The binder covered a largely helical surface of its target, a restriction endonuclease domain-containing protein. That surface comprised a hydrophobic patch between two helices, a glycine-containing loop with exposed backbone, and a rim of charged side chains. The binder itself was a helical miniprotein of 85 residues.

Target sequence: MGSENEKFYRIVVNGVGIYEAVDRDCPKNDSRRKDKPDGSWLPKKGLDYPEAISFWSEYGLRKYRESGLMNWYVSVVGGEVEVVTINRPTDILYEDEYQIIVKPEAAVEISRKSLEKFIRLSQ

Starting binder: SEMIVEALRTMAENPSESNAKLVVAMVAGLLRGYLRRMGIDTSEVDRLADELFKAKSPEEVERIRRELYELLSRYEEEEKRREAQ

Predicted structure:
């Protein structure tokens, strides 16, 4: 398996997914939504798997950050932003170059760090 | 509170770098979460976070970082006074 050491990342805010946190903290009529960078490059496959969660590939996470989307999402949420890391799981429901979608029980957490610490250690 | 102390520490330990904008935004988010839990208006921190996202220069980011630090310090002092009563 060439992907044994491959890591996947999920960003959470106070333990909930960042998309859920943003929906709570930045309603769709909020004026800050006008400044949200273009995210059309990411397939919206999460809608096809309502009971599952998504994790970024390394490439997807880099693109998320470089596009400015991560900065925008972080700029509007309230709470502690952390990165949950998993090894490549065996039971993947969907995969592309940006993300995997898995059932929660398939995601075995190997670390959880504040986003600040995660970024600092990745340099 | 524990959150405010950690936020102040994070702000003190993280000098301006390529990641400074994201780090300052994270601290603003910590404060925003705290204010919401306490039922306190978040307009001031929301404005700073919006300015930070739009900031175009390291000087703007540093100004916002300092303003956020002062805001955190103000809430920490207010909390200390309340707890001392």
């Amino acid at each position: 398996m060439g992907s044994e050491n491959e890591k996947f990342y999920r960003i959470v805010v106070n333990g909930v997914g960042i998309y859920e946190a943003v929906d709570r903290d930045c309603p769709k009529n909020d004026s800050r939504r006008k400044d949200k960078p273009d995210g059309s490059w990411l397939p919206k496959k999460g809608l096809d798997y309502p009971e599952a969660i998504s994790f970024w590939s390394e490439y997807g996470l880099r693109k998320y950050r470089e596009s400015g989307l991560m900065n925008w999402y972080v700029s509007v949420v309230g709470g502690e932003v952390e990165v949950v890391t998993i090894n490549r799981p065996t039971d993947i429901l969907y995969e592309d170059e940006y993300q995997i979608i898995v059932k929660p029980e398939a995601a075995v957490e190997i670390s959880r760090k504040s986003l600040e610490k995660f970024i600092r250690l990745s340099q | 509170s524990e959150m405010i102390v950690e936020a102040l520490r994070t702000m003190a330990e993280n000098p301006s770098e390529s990641n400074a904008k994201l780090v300052v935004a994270m601290v603003a988010g910590l404060l925003r979460g705290y204010l919401r839990r306490m039922g306190i208006d978040t307009s001031e921190v929301d404005r700073l976070a919006d300015e930070l996202f739009k900031a175009k220069s390291p000087e703007e980011v540093e100004r916002i970082r300092r303003e956020l630090y002062e805001l955190l310090s103000r809430y920490e002092e207010e909390e200390k006074r309340r707890e001392a009563q």

Every structure and effect described here was computed, and none was confirmed by experiment.

At the start, the binder's second helix laid Leu22 and Met26 on the hydrophobic patch and ran Gly29 and Arg32 along the loop, while its third helix contributed Phe53 and Lys54. Each variant was made from, and compared with, the best design so far, called the parent sequence.

## Variant 1: positions 22, 36, 46 and 49

Per the model, combining Leu22Ile, Arg36Glu, Asp46Glu and Ala49Arg probably impaired recognition of the target severely. In the parent sequence, Leu22 nestled among target Met70, Asn71, Val74, Leu115 and Ile119, and Arg36 formed a salt bridge with target Asp25. The other two residues, on helix 3, only grazed the target. The variant could not be placed reliably. Reshaping the leucine or setting an acid against Asp25 may have hurt, but the changes could not be separated.

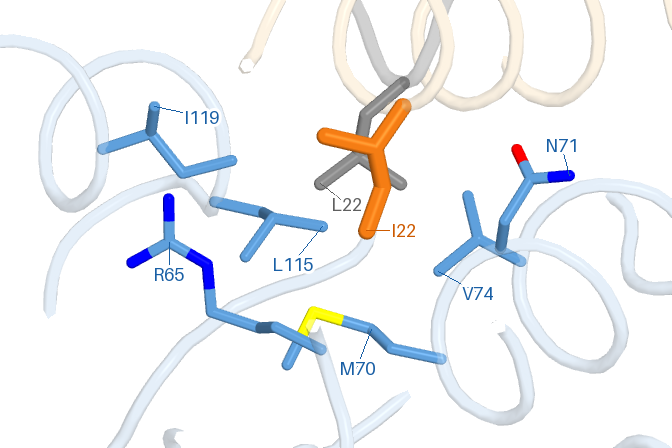
Leu22Ile beside target Met70, Val74, Leu115 and Ile119, with the old side chain gray, the new one orange and target residues blue. In every panel, a dashed line is a polar contact in that particular model; the text counts only contacts that most of the models share.

## Variant 2: position 22

The Leu22Asn variant was predicted to bind the target far worse. It had no dependable binding pose. Asparagine is close to leucine in size, but its amide is costly to bury without hydrogen-bond partners, which probably made it a poor match for the hydrophobic patch.

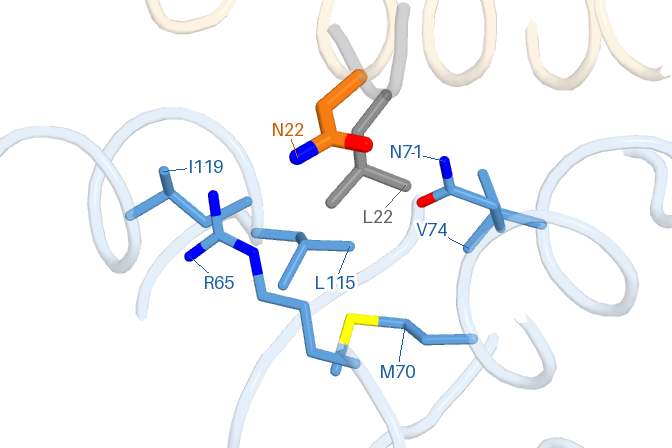
Leu22Asn, overlaid on the parent's pose, among target Met70, Asn71, Val74, Leu115 and Ile119.

## Variant 3: position 53

The binder was changed by Phe53Trp. What followed for predicted binding was a large impairment. Phe53 had rested against target Asp35, Pro37, Asn71 and Trp72, and with tryptophan no convincing complex emerged. The larger indole ring may not have fitted that space.

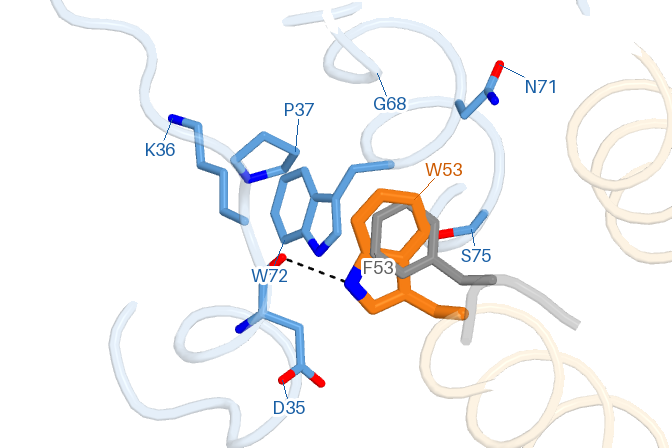
Phe53Trp near target Asp35, Pro37, Asn71 and Trp72.

## Variant 4: position 16

The Ser16Glu variant's predicted affinity probably rose above that of the parent sequence. Ser16, in the loop before helix 2, had made no lasting contact, whereas the longer glutamate just reached target Gln123. So light a touch did not fully explain the gain. Ser16Glu was carried forward.

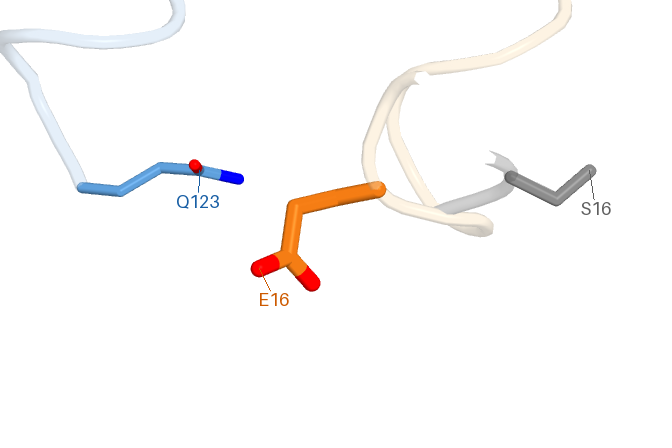
Ser16Glu beside target Gln123, with the earlier binder overlaid on the new pose.

## Variant 5: positions 19, 25, 30 and 32

Introduced together into helix 2, Asn19Tyr, Ala25Ile, Leu30Ala and Arg32Lys were a major setback for modelled binding. Position 19 traded a hydrogen bond with target Arg65 for one with Glu116, and Ala30 gave up the leucine's packing against target Glu80. Binder Arg32 had hydrogen-bonded to the backbone of target Ser75 and Val77, while lysine bonded to that of Val76 instead.

Ile25 pressed against target Asn71, Val74 and Ser75, but binder Leu22 lost its hold on Met70, Asn71 and Val74. New contacts may thus have come at the cost of more useful ones.

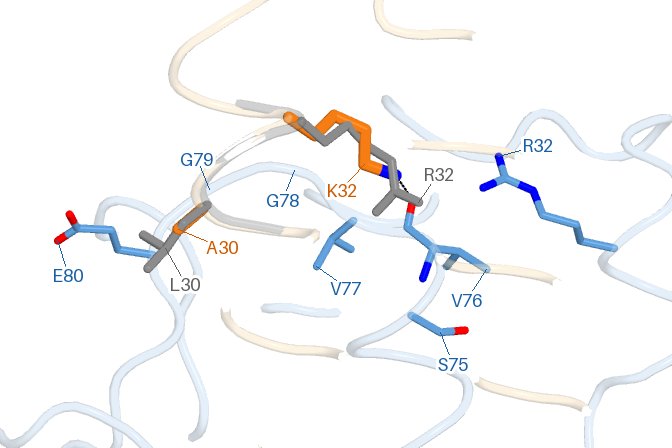
Arg32Lys and Leu30Ala along the target stretch from Ser75 to Glu80.

## Variant 6: positions 13, 21, 32 and 36

Per the model, Glu13Trp, Lys21Leu, Arg32His and Arg36Lys together probably weakened recognition greatly. In the parent sequence, the loop residue Glu13 lay near the like-charged target Glu116, and Lys21 brushed target Asn71. The arginines supplied the backbone hydrogen bonds and the bridge to target Asp25. The variant's placement was uncertain. Histidine's shorter reach was one plausible cause among several.

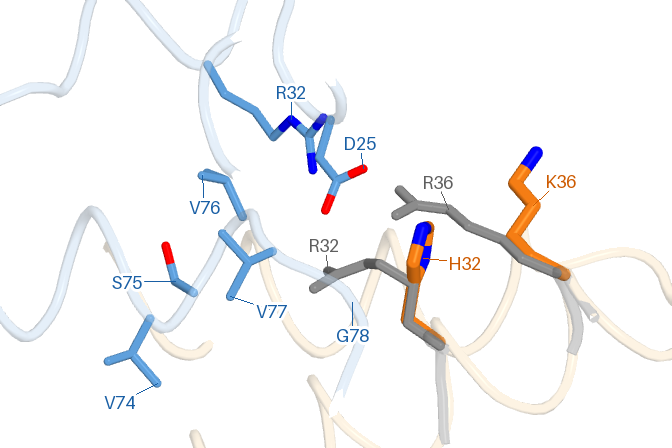
Arg32His and Arg36Lys, overlaid on the parent's pose, near target Asp25, Ser75 and Val77.

## Variant 7: positions 3, 33, 40 and 53

The variant carrying Met3Asn, Gly33Ala, Ile40Ala and Phe53Met was predicted to bind much worse. No trustworthy pose showed what became of the packing at position 53. Binder Gly33 had skimmed target Gly78 and Gly79, where an added methyl group might crowd the loop. Met3 and Ile40 had no stable target contacts but may have supported the binder's fold. No single change could be blamed.

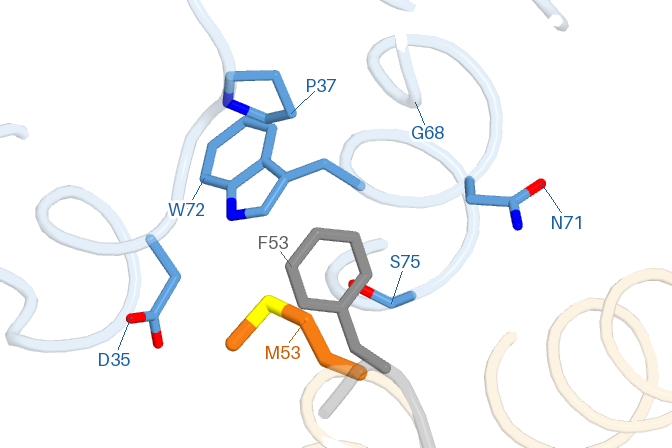
Phe53Met, overlaid on the parent's pose, near target Asp35, Pro37, Asn71 and Trp72.

## Variant 8: position 37

The binder was changed by Arg37Lys, with essentially no net effect on computed binding. Neither side chain engaged the target steadily from this helix 2 position, and the positive charge was preserved. The parent sequence stayed as it was.

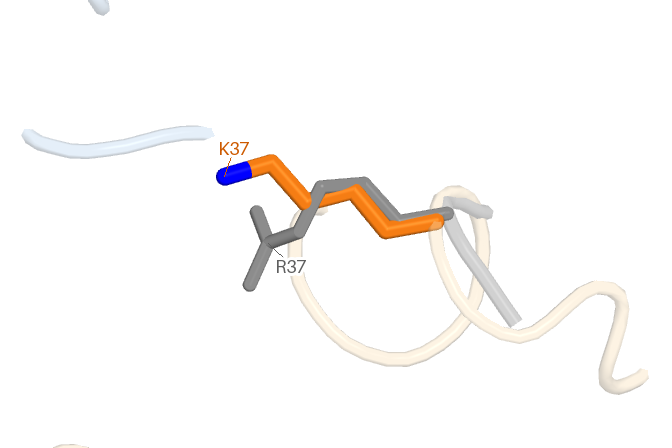
Arg37Lys, with no target residue close enough to be drawn.

## Variant 9: positions 21, 34, 37 and 53

With Lys21Thr, Tyr34His, Arg37Lys and Phe53Met, predicted affinity probably climbed above that of the parent sequence. Thr21 settled against target Asn71, which lysine had only brushed. Met53 kept target Asn71 and Trp72 while exchanging Asp35 and Pro37 for Ser75. Positions 34 and 37 remained out of steady contact. Elsewhere, binder Ala25 now packed against target Val74 and Ser75, and Glu16 against target Gln123, although Val23 lost target Glu116.

A compact threonine and a flexible methionine may have let the helices sit more snugly, though neither was tested alone. Phe53Met had also appeared in variant 7, showing how little a group's outcome can say about one member. All four changes entered the parent sequence.

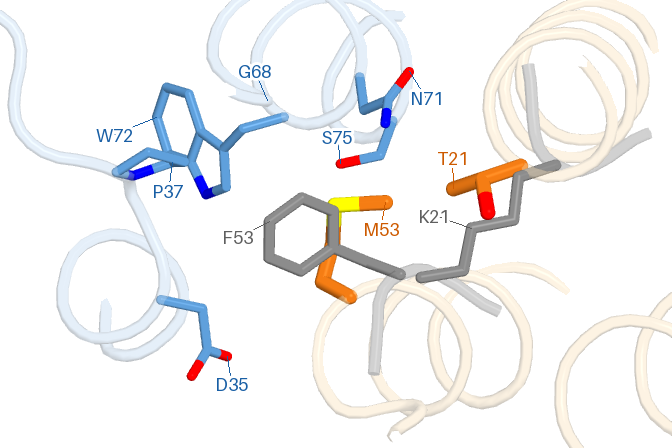
Phe53Met and Lys21Thr around target Asn71, Trp72 and Ser75.

## Variant 10: position 32

Introduced alone, Arg32Lys was a large setback for predicted binding. Lysine still lay against target Gly78 and near the target's own Arg32, but the hydrogen bonds to the backbone of Ser75 and Val77 vanished. Binder Asn19 also lost a hydrogen bond to target Gln123, and Met53 shifted off target Asn71. Since charge was unchanged, the likely requirement was arginine's guanidinium group, which can donate to several carbonyls at once.

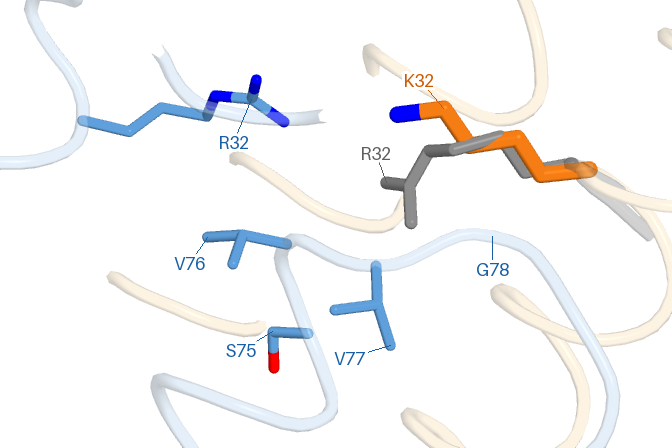
Binder Arg32Lys beside target Arg32, Ser75, Val77 and Gly78.

## Variant 11: positions 21, 22, 25 and 76

Per the model, Thr21Lys, Leu22Ala, Ala25Ile and Glu76Tyr together probably damaged recognition badly. The first three positions had formed a cluster over target Asn71, Val74 and their neighbours, while Glu76, on helix 4, had no regular partner on the target. No reliable complex was found. Trimming Leu22 seemed a likely cause, though crowding by Ile25 could have contributed.

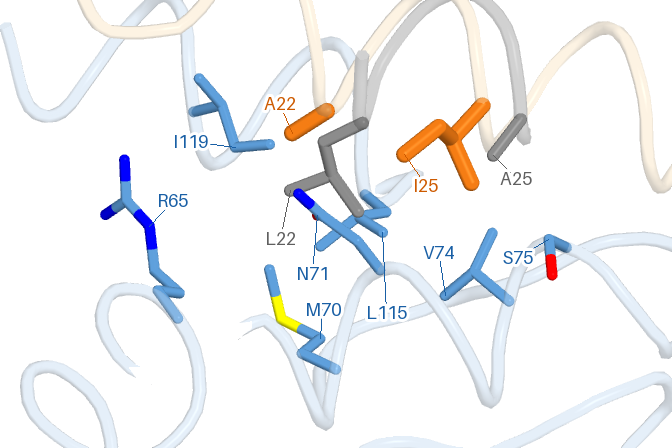
Leu22Ala and Ala25Ile facing target Met70, Asn71, Val74 and Ser75.

## Variant 12: position 32

The Arg32Ala variant was predicted to bind the target far worse. Alanine held none of arginine's contacts, and the backbone hydrogen bond between binder Gly29 and target Gly79 disappeared too. Binder Thr10 and Ala25 lost target Glu116 and Val74, respectively. Arginine apparently secured the binder along the loop, a benefit that outweighed any repulsion from target Arg32.

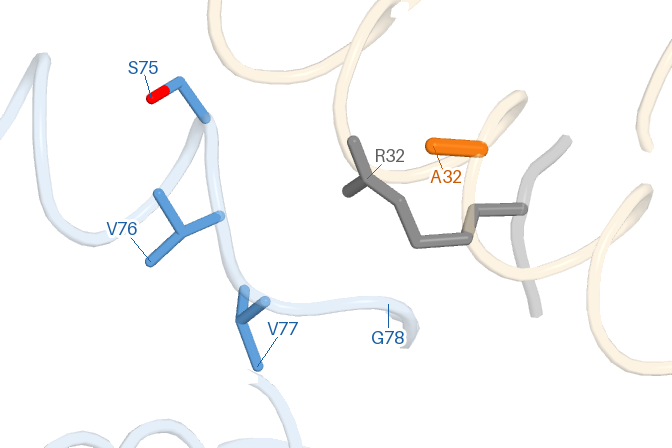
Arg32Ala beside target Ser75, Val76, Val77 and Gly78.

## Variant 13: positions 16, 21, 53 and 54

The binder was changed by Glu16Ser, Thr21Lys, Met53Phe and Lys54Arg. A steep decline in modelled binding followed. The first three changes restored starting residues, and contacts with target Gln123 and Asn71 loosened, while binder Ala25 stopped packing against target Val74 and Ser75. Arg54 retained lysine's salt bridge to target Asp35, so the reversions seemed the likelier cause, without clearing Lys54Arg.

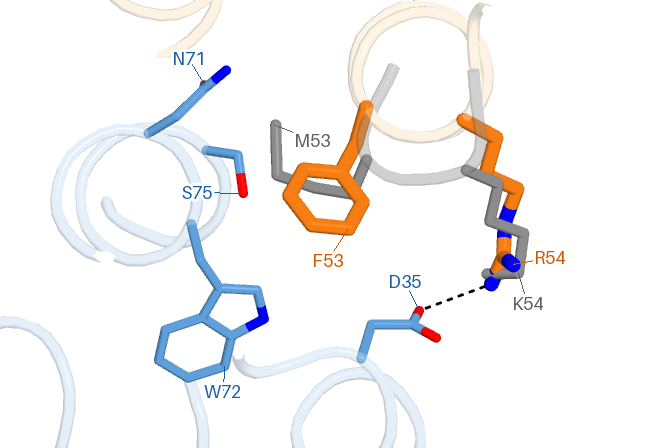
Met53Phe and Lys54Arg near target Asp35, Asn71, Trp72 and Ser75.

## Variant 14: positions 19, 25, 36 and 54

With Asn19Gln, Ala25Phe, Arg36Glu and Lys54Leu, computed affinity probably sank far below that of the parent sequence. Asn19 had hydrogen-bonded to target Arg65 and Gln123, and Arg36 and Lys54 had paired with target Asp25 and Asp35. The new pose was too uncertain to interpret. Removing both positive charges could have been responsible, as could forcing a ring into alanine's small space.

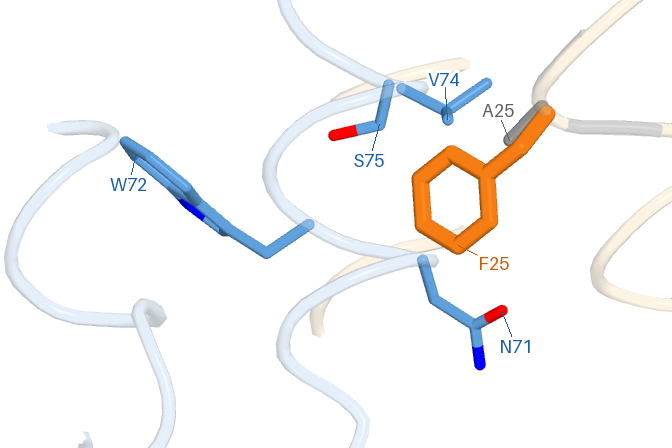
Ala25Phe, overlaid on the parent's pose, against target Asn71, Trp72, Val74 and Ser75.

## Variant 15: position 22

Introduced by itself, Leu22Ala was a severe setback for expected binding. The binder no longer had a well-defined place on the target, probably because a methyl group could not span the patch from target Met70 to Ile119. This change alone was enough to produce a loss like that of variant 11.

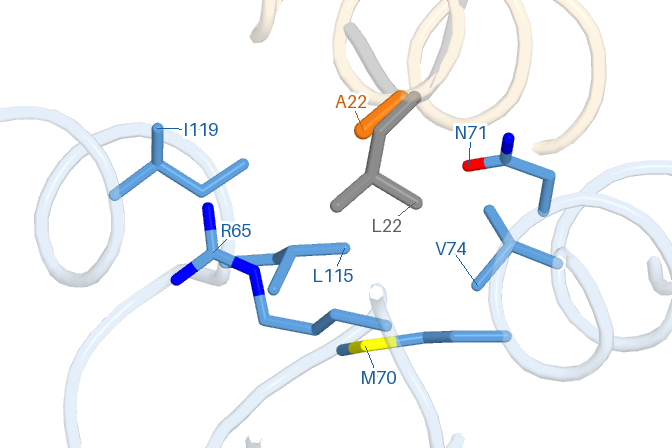
Leu22Ala, overlaid on the parent's pose, among target Met70, Val74, Leu115 and Ile119.

## Variant 16: position 22

Per the model, Leu22Val probably impaired recognition of the target sharply. Again no credible pose emerged. Valine is hydrophobic, but it is shorter than leucine, branches nearer the backbone and suits helices less well. The patch therefore appeared to need reach and shape as well as nonpolar character.

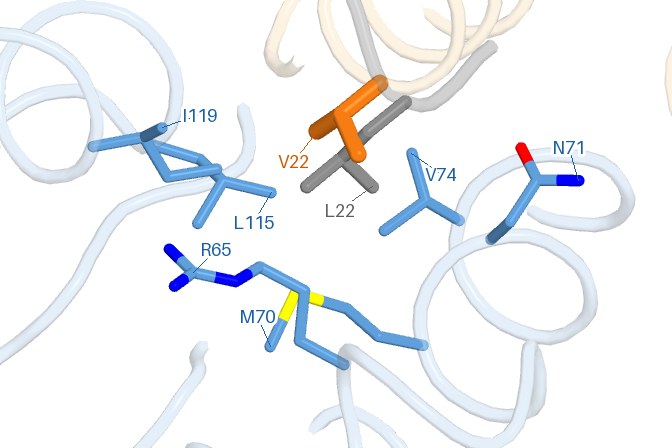
Leu22Val facing target Met70, Asn71, Val74, Leu115 and Ile119.

## The resulting binder and its target

The best design was variant 9, which carried Ser16Glu, Lys21Thr, Tyr34His, Arg37Lys and Phe53Met. It was predicted to bind far better than the starting binder, with a confidently modelled interface.

Final binder: SEMIVEALRTMAENPEESNATLVVAMVAGLLRGHLRKMGIDTSEVDRLADELMKAKSPEEVERIRRELYELLSRYEEEEKRREAQ

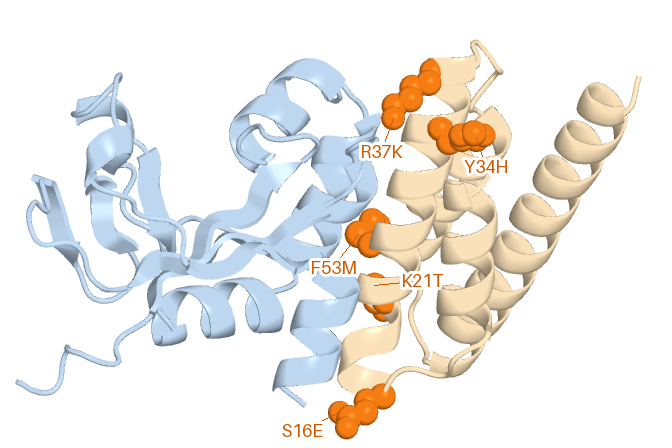
The whole final complex, with the target pale blue, the binder pale orange and side chains that differ from the start as orange spheres.

The predictions favored two anchors on binder helix 2: leucine at 22, filling the patch around target Met70, Val74, Leu115 and Ile119, and arginine at 32, bonding to the backbone of target Ser75 and Val77. Around them, they favored glutamate at 16 and, as part of a group, threonine at 21 and methionine at 53.

The best design also kept a small Ala25, a hydrogen-bonding Asn19, and positive Arg36 and Lys54 opposite target Asp25 and Asp35, although these positions were varied only in combination. The clearest things to avoid were a shorter or polar side chain at 22, the loss of arginine at 32, even to lysine, and the bulk of tryptophan at 53.